# Substitutions in a minibinder against shikimate kinase

Target, shikimate kinase: MADERNNIVLIGMPGAGKSTIGVLLAKQLAKNFVDTDVIIQSVEGRTLQHIVDHEGHLALRAIEERELTQLSLSNHIIATGGSAAYSERAMAALRRNGVIVYLKVGYPTLARRVTNLGSRGIAKAAHQTLADVFAERIPLYEQHADIVIDCDSLNQEQIVESICTALGNHPHRQ

Starting binder: DDDDDDEDEVEKAIAPFLANALKTLAKILDDGDDDVDDDVIEDFLWQILQNAKSIREIFLERRRRRREQ

Folding the sequences together gives this model.
């Protein structure tokens, strides 16, 4: 019973590489993988951007809270949407069976990666810039993280290795 | 009766995801035709399959819980 937290939950800004790193990590650790944005879109039958455009960003966050709170998975890498950290209930539910890993990426790197704010389904108020969202969310990610990985200056392989080292489960290839 | 609706529900949940994923794959193949690494394609395909499996697992578990209540 000592190792019941067998999920790894990735949090971070849009453009932090949660799905890409999540896939690599899942392969390395022989875990399953899911992107919670895909769950939301499947349940709702529409894109995240459609939800934001027609019902607003707070409606998307409410849907996200409901879906993540109900989530019952094991042995998964769970890549979360960038707004999951707004919900204490969702984060508590994810932490129940998982370790929360914050993929920290500096704003200049995110600005280069995230060029289509209006089409990415980012749960933000219409007037907010990426910089506004960054400033608002960083304290939330830091608050909820069990592990913080500073991804700047690391390639994908190095990021995966850093996560495994922090978890204390570094697969050895003999 | 619910069995037919539940299977249809799972298929309806997965079909839009697969359609969107195939559009993304087609774009990757078109835009990166000279430089796309086979590993990138394999990882993307793996991700598609994993998400579909996890979505199916989630919907089946939710159906099970509804029937027990």
């Amino acid at each position: 019973m000592a190792d019941e937290r067998n999920n790894i939950v990735l949090i971070g800004m849009p453009g932090a590489g949660k799905s890409t790193i999540g896939v690599l990590l899942a392969k390395q650790l022989a875990k399953n993988f899911v992107d919670t944005d895909v769950i939301i879109q499947s349940v709702e039958g529409r894109t995240l951007q459609h939800i934001v455009d027609h019902e607003g960003h707070l409606a998307l966050r409410a849907i996200e809270e409901r879906e993540l709170t109900q989530l019952s998975l094991s042995n998964h890498i769970i890549a979360t949407g960038g707004s999951a950290a707004y919900s204490e209930r969702a984060m508590a539910a994810l932490r129940r069976n998982g370790v929360i890993v914050y993929l920290k990426v500096g704003y200049p790197t995110l600005a280069r990666r995230v060029t289509n704010l209006g089409s990415r389904g980012i749960a933000k108020a219409a007037h907010q810039t990426l910089a506004d969202v960054f400033a608002e969310r960083i304290p939330l990610y830091e608050q909820h993280a069990d592990i913080v990985i500073d991804c700047d200056s690391l390639n994908q392989e190095q990021i995966v290795e850093s996560i495994c080292t922090a978890l204390g489960n570094h697969p050895h290839r003999q | 009766d619910d069995d037919d609706d539940d299977e249809d529900e799972v298929e309806k949940a997965i079909a839009p995801f697969l359609a969107n994923a195939l559009k993304t794959l087609a774009k990757i193949l078109d835009d990166g035709d000279d430089d796309v690494d086979d590993d990138v394609i394999e990882d993307f395909l793996w991700q598609i399959l994993q998400n579909a499996k996890s979505i199916r697992e989630i919907f089946l578990e939710r159906r099970r819980r509804r029937r027990e209540q």

All structures described here, and all gains, losses and neutral effects, are computed rather than measured.

## W46→L and Q47→W

The first candidate changes two neighbours on helix 2 of the starting binder. W46 rests against target V23, A26, K27 and F33, while Q47 touches V23 and F33.

The pair is expected to reduce affinity greatly, so the starting design remains the current lead. No reliable bound structure emerges. Leucine may cover too little of this patch, or tryptophan may crowd position 47.

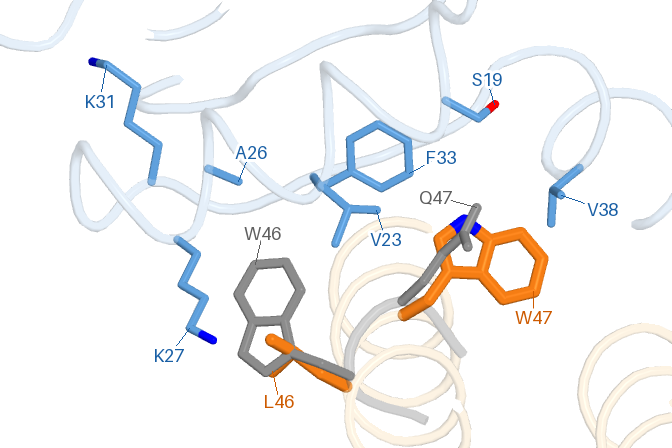
Binder W46→L and Q47→W, with old side chains in gray, new ones in orange, and target residues including V23, K27 and F33 in blue. Here and below, any dashes link polar atoms that lie close in one sampled model; the text counts only contacts that most of the models share.

## N51→Y and I55→L

In the middle of helix 2, binder N51 hydrogen bonds to the backbone of target D35 and contacts F33 and V38. One turn along, binder I55 meets target V38 and S42.

A large reduction in affinity is expected, and the binder's placement becomes uncertain. Tyrosine probably cannot reproduce the backbone bond of a short amide, although leucine's different branching could also matter.

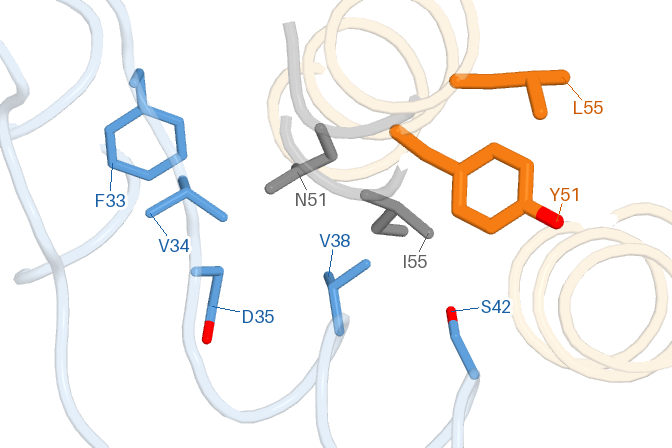
Binder N51→Y and I55→L beside target F33, D35, V38 and S42.

## R62→D and R65→Y

Toward the end of helix 2, binder R62 forms a salt bridge with target E67, and binder R65 hydrogen bonds to target S72.

This candidate is expected to reduce affinity sharply and has no dependable pose. Aspartate would put a negative charge opposite E67, plausibly turning attraction into repulsion. The tyrosine's share of the loss is unknown.

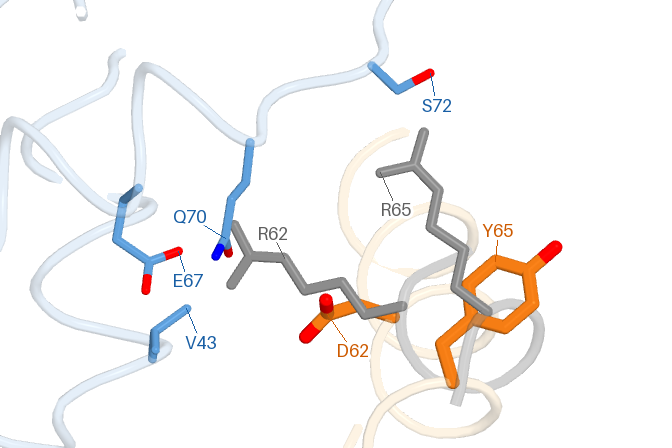
Binder R62→D and R65→Y with target E67, Q70 and S72.

## N51→G and F59→D

These substitutions replace binder N51, which bonds to the target's D35 backbone, and binder F59, whose ring lies against target S42 and V43.

Predicted affinity falls far below that of the current lead, with no clear binding geometry. Glycine has no side chain to make the bond and tends to destabilize helices, while aspartate brings a charge toward nonpolar V43. Either could account for the result.

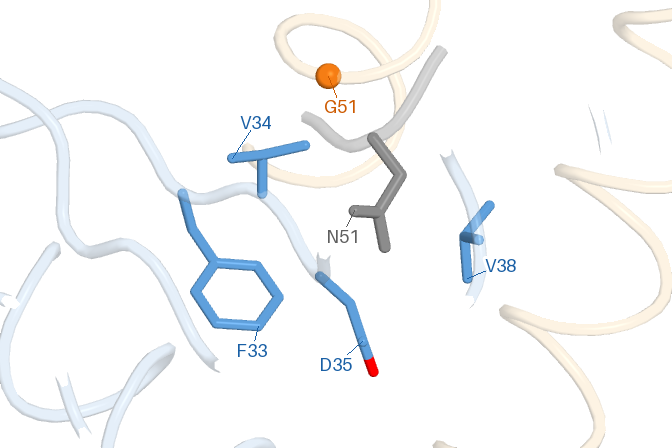
Binder N51→G near target F33, V34, D35 and V38.

## D43→N, N51→P, I55→T and F59→Y

Binder D43 touches target V23 and pairs with the charge of K27. Further along helix 2, N51 bonds to the target's D35 backbone, and I55 and F59 together cover target V38, S42 and V43.

The four substitutions are expected to reduce affinity greatly, and the complex cannot be modelled reliably. Proline is a natural suspect because it removes the amide and disrupts a helix, but its effect is not isolated.

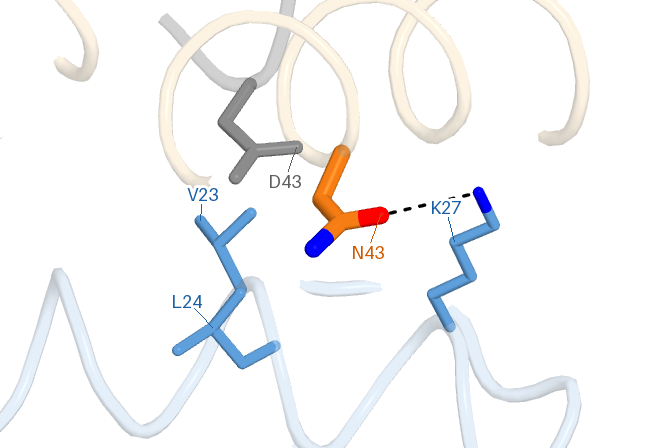
Binder D43→N beside target V23, L24 and K27.

## Q50→S, N51→Y, I55→R and F59→H

Binder Q50 and N51 hydrogen bond to the backbone of a target strand, at F33 and D35 respectively. Binder I55 and F59 lean on the target helix bearing V38, S42 and V43.

Here the expected loss of affinity is severe, and no trustworthy pose is found. Both strand bonds are at risk, and arginine may be too long and polar for the site that isoleucine fills.

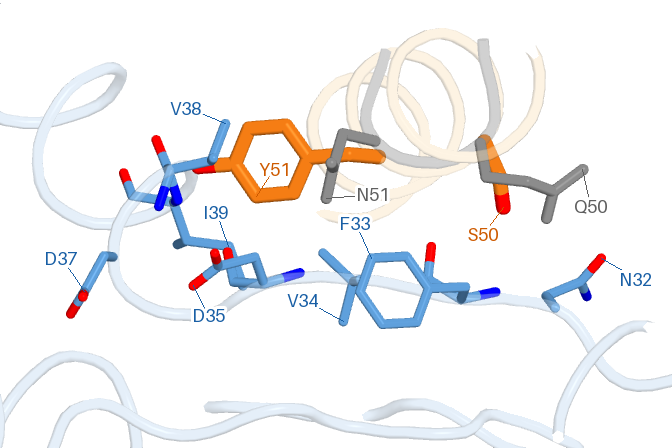
Binder Q50→S and N51→Y, overlaid on the earlier design's pose, with target F33, D35 and V38.

## R62→E and R65→K

This candidate replaces the binder arginines that engage target E67 and S72, using glutamate at 62 and lysine at 65.

It is expected to reduce affinity by a wide margin, leaving the new contacts unresolved. Since lysine preserves the charge at 65, repulsion between binder E62 and target E67 is the simpler explanation, as with aspartate earlier.

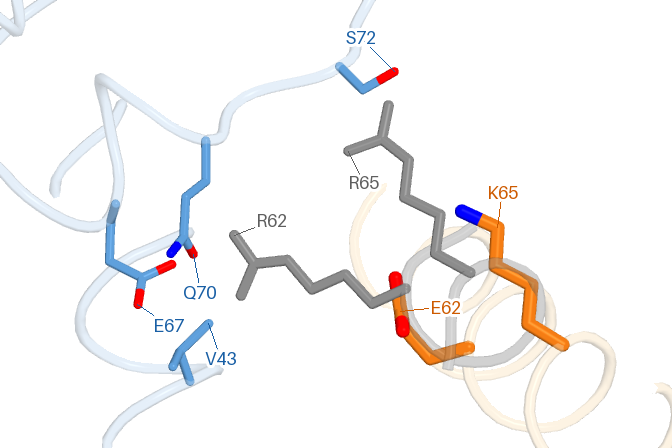
Binder R62→E and R65→K near target E67, Q70 and S72.

## E57→S and R62→M

Binder E57 only grazes target L73 and H76, whereas binder R62 makes the salt bridge to target E67.

A steep drop in affinity is predicted, without a convincing bound structure. Methionine is long but uncharged, so the result suggests that position 62 needs to attract E67, beyond simply not repelling it. Serine, a weaker helix former than glutamate, may contribute.

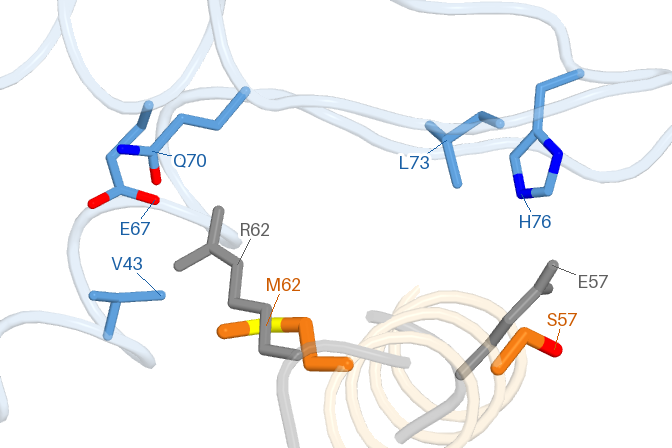
Binder E57→S and R62→M with target E67, Q70, L73 and H76.

## W46→F and R62→K

Binder W46, which covers target V23, A26, K27 and F33, becomes a smaller aromatic residue. Binder R62, the partner of target E67, becomes lysine.

Together they are expected to enhance affinity, and this candidate becomes the current lead. F46 gives up target F33 but keeps the other three contacts. K62 retains the salt bridge and adds a hydrogen bond to target Q70, whose backbone now also bonds to binder R65. Keeping the ring and the positive charge while adding polar contacts may explain the gain, though neither substitution can be credited alone.

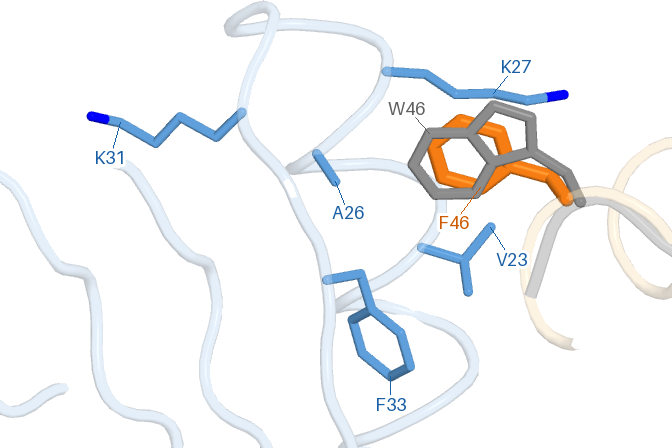
Binder W46→F beside target V23, A26, K27 and F33.

## E57→A and R65→N

In the current lead, which now carries F46 and K62, binder R65 bonds to the backbone of target Q70. Binder E57 lightly brushes target L73 and H76.

The substitutions are expected to reduce affinity and are not kept. Neither new residue holds a steady contact with the target, and asparagine is probably too short to reach Q70. Binder K53 also loses a hydrogen bond to target N32, and binder I58 loses its contact with target L73.

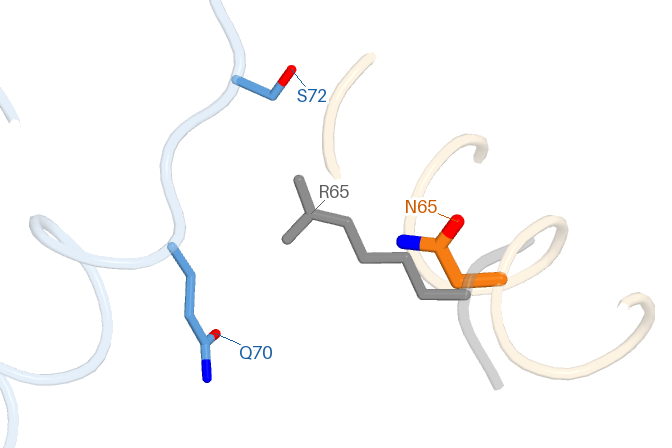
Binder R65→N with target Q70 and S72.

## F46→Y and N51→S

Binder F46 sits against target V23, A26 and K27. Binder N51 bonds to the target's D35 backbone and touches V38.

Although both changes are chemically modest, they are expected to reduce affinity greatly, and the binder has no well-defined placement. Serine may fall short of D35, or the added hydroxyl at 46 may fit poorly against the target helix.

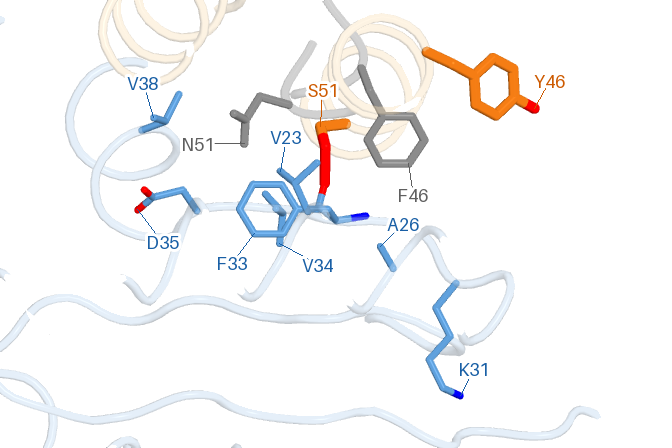
Binder F46→Y and N51→S near target V23, A26, D35 and V38.

## Q50→Y and E57→I

Binder Q50 both contacts target F33 and hydrogen bonds to its backbone. Binder E57 lies at the fringe of the interface, by target L73 and H76.

Affinity is expected to stay about the same, so the current lead stands. Y50 spreads over target V23, A26, K27, N32 and F33, while I57 remains peripheral. However, binder D43 loses target V23 and K27, and binder F46 loses target A26. The new ring appears to gain contacts at its neighbours' expense.

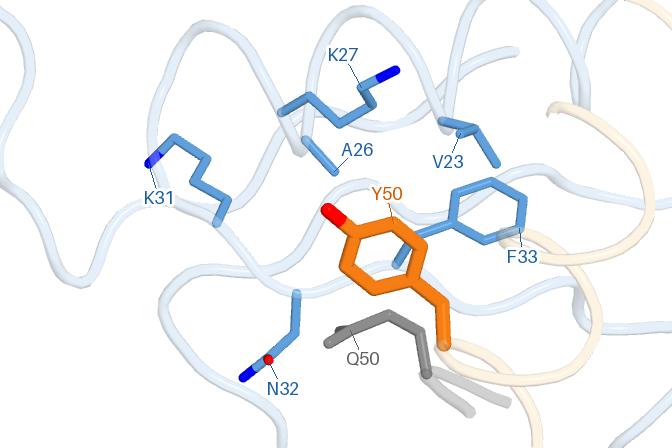
Binder Q50→Y among target V23, A26, K27, N32 and F33.

## A13→K and R65→F

On binder helix 1, A13 makes a backbone hydrogen bond with target S42. On helix 2, R65 bonds to the target's Q70 backbone.

The prediction is a large reduction in affinity, with no credible pose. Phenylalanine's side chain cannot replace arginine's hydrogen bond, and lysine may be too bulky where helix 1 approaches the target.

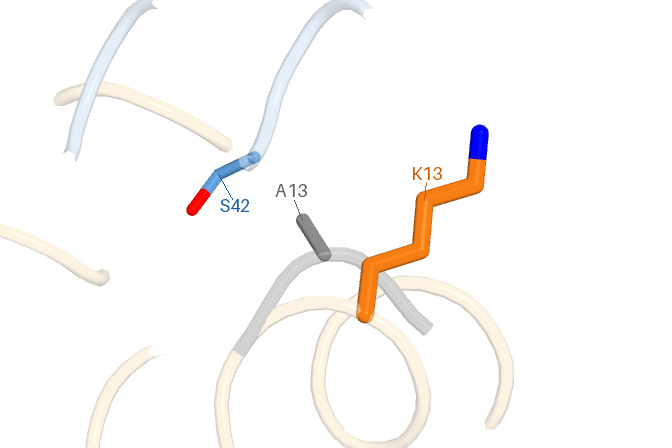
Binder A13→K beside target S42.

## E42→W and F59→S

Binder E42 forms a salt bridge with target K27, and binder F59 rests on target S42 and V43.

Replacing both is expected to reduce affinity heavily. The bound arrangement is uncertain, but the cost may come from exchanging a charge partner for a bulky ring while also removing nonpolar surface at 59.

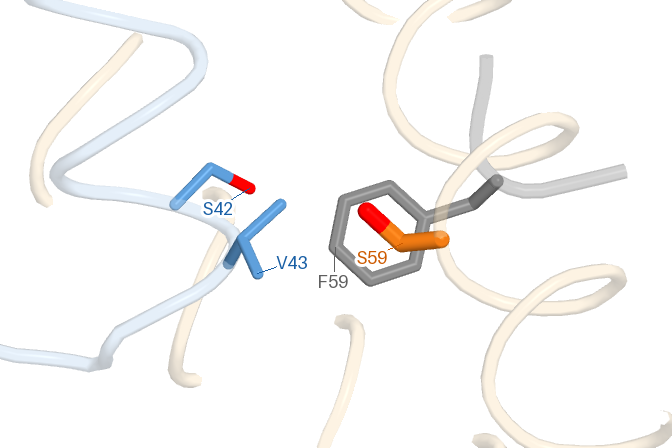
Binder F59→S with target S42 and V43.

## Q47→A and I55→Q

This candidate shortens binder Q47, which contacts target V23 and F33, and puts an amide in place of binder I55, which contacts target V38 and S42.

Much weaker binding is expected, and the new contacts cannot be assigned. A polar group probably suits the surface around V38 poorly, and alanine at 47 may leave a gap.

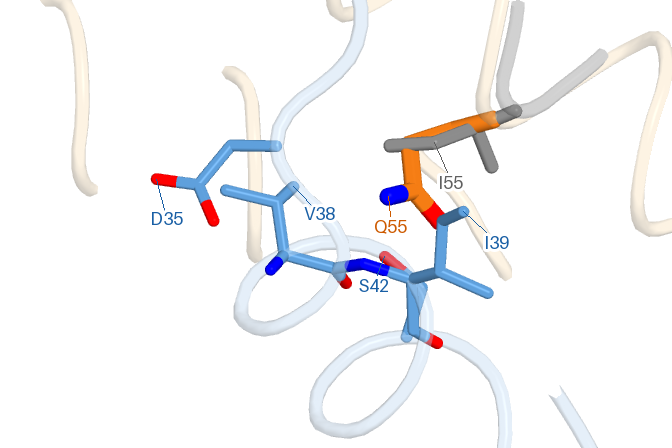
Binder I55→Q, overlaid on the earlier design's pose, with target V38, I39 and S42.

## E42→D, F46→Y, S54→V and I58→Y

Binder E42 pairs with target K27, and binder F46 covers target V23, A26 and K27. Binder S54 touches target V34 and hydrogen bonds to H76 and the F33 backbone, while binder I58 nestles among target I39, L71 and L73.

This set is expected to reduce affinity greatly and yields no reliable complex. Valine lacks the hydroxyl that serine uses for hydrogen bonding, and tyrosine may overfill the site at 58, though four simultaneous changes leave the cause open.

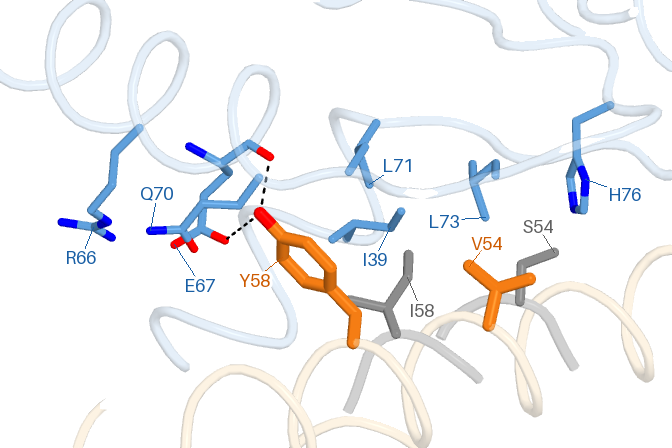
Binder S54→V and I58→Y near target I39, L71, L73 and H76.

## F17→Y and Q50→A

Binder F17 reaches from helix 1 to target V38. Binder Q50 lies against target F33 and bonds to its backbone.

Enhanced affinity is expected, and both substitutions join F46 and K62 in the current lead. Y17 still touches V38 and A50 still touches F33, but the hydrogen bond from position 50 is gone, as is the one between binder K53 and target N32. The contacts do not explain the gain. Alanine's strong preference for helices is one possible contribution.

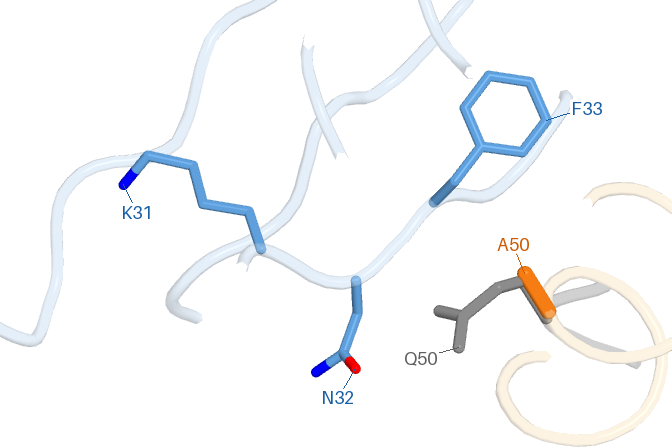
Binder Q50→A beside target K31, N32 and F33.

## D43→N, Q47→R, E57→Q and F59→L

Binder D43 contacts target V23 and forms a salt bridge with K27, while binder Q47 meets target V23 and F33. Binder E57 skims target H76, and binder F59 lies on target S42 and V43.

This candidate is expected to enhance affinity and becomes the current lead. N43 keeps V23 and hydrogen bonds to K27, which regains a salt bridge with binder E42. R47 preserves the contacts of the old glutamine. Q57 has no steady partner, L59 makes only faint contact, and binder A13 loses its bond to target S42. The rearranged pairing around K27, or the less negative charge of the binder, may help, but the four effects cannot be separated.

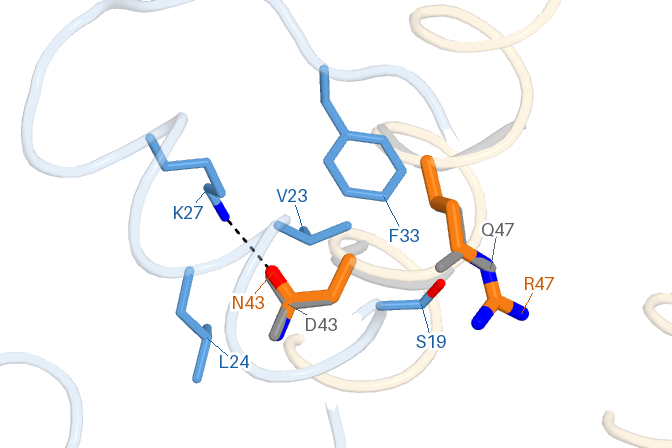
Binder D43→N and Q47→R with target V23, K27 and F33.

## The resulting design

The best design overall carries F17→Y, D43→N, W46→F, Q47→R, Q50→A, E57→Q, F59→L and R62→K. Together these are expected to enhance affinity greatly over the starting binder, and the interface is modelled with confidence.

Final binder: DDDDDDEDEVEKAIAPYLANALKTLAKILDDGDDDVDDDVIENFLFRILANAKSIRQILLEKRRRRREQ

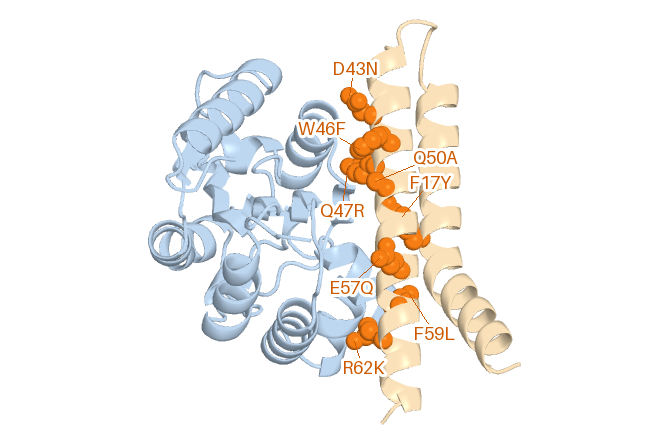
The whole final complex, with the target in pale blue, the binder in pale orange and side chains that differ from the start as orange spheres.

## What this target wants from a binder

The predictions favor one helix carrying nearly all of the interface, helped by an aromatic residue at binder position 17 against target V38. Every candidate combines substitutions, so preferences at single positions are inferences.

At the centre, the favored pattern is short polar side chains next to branched nonpolar ones. Binder N51 and S54 bond to the target's strand backbone at D35 and F33, with S54 also reaching target H76. Binder I55 and I58 cover target V34, V38, I39 and L73. Every candidate that alters any of these four binder residues is predicted to bind far more weakly.

Around target V23, K27 and F33, the predictions favor phenylalanine at binder position 46, a long flexible side chain at 47, and partners for K27 at 42 and 43. Alanine suffices at 50. At the other end, they favor a positive charge at binder position 62, opposite target E67, and retaining R65. Position 57 is peripheral and tolerates several residues, while 59 accepts phenylalanine or leucine.

The predictions argue against acidic or neutral replacements at 62, polar side chains at 55, and helix breakers or large rings at the four central positions.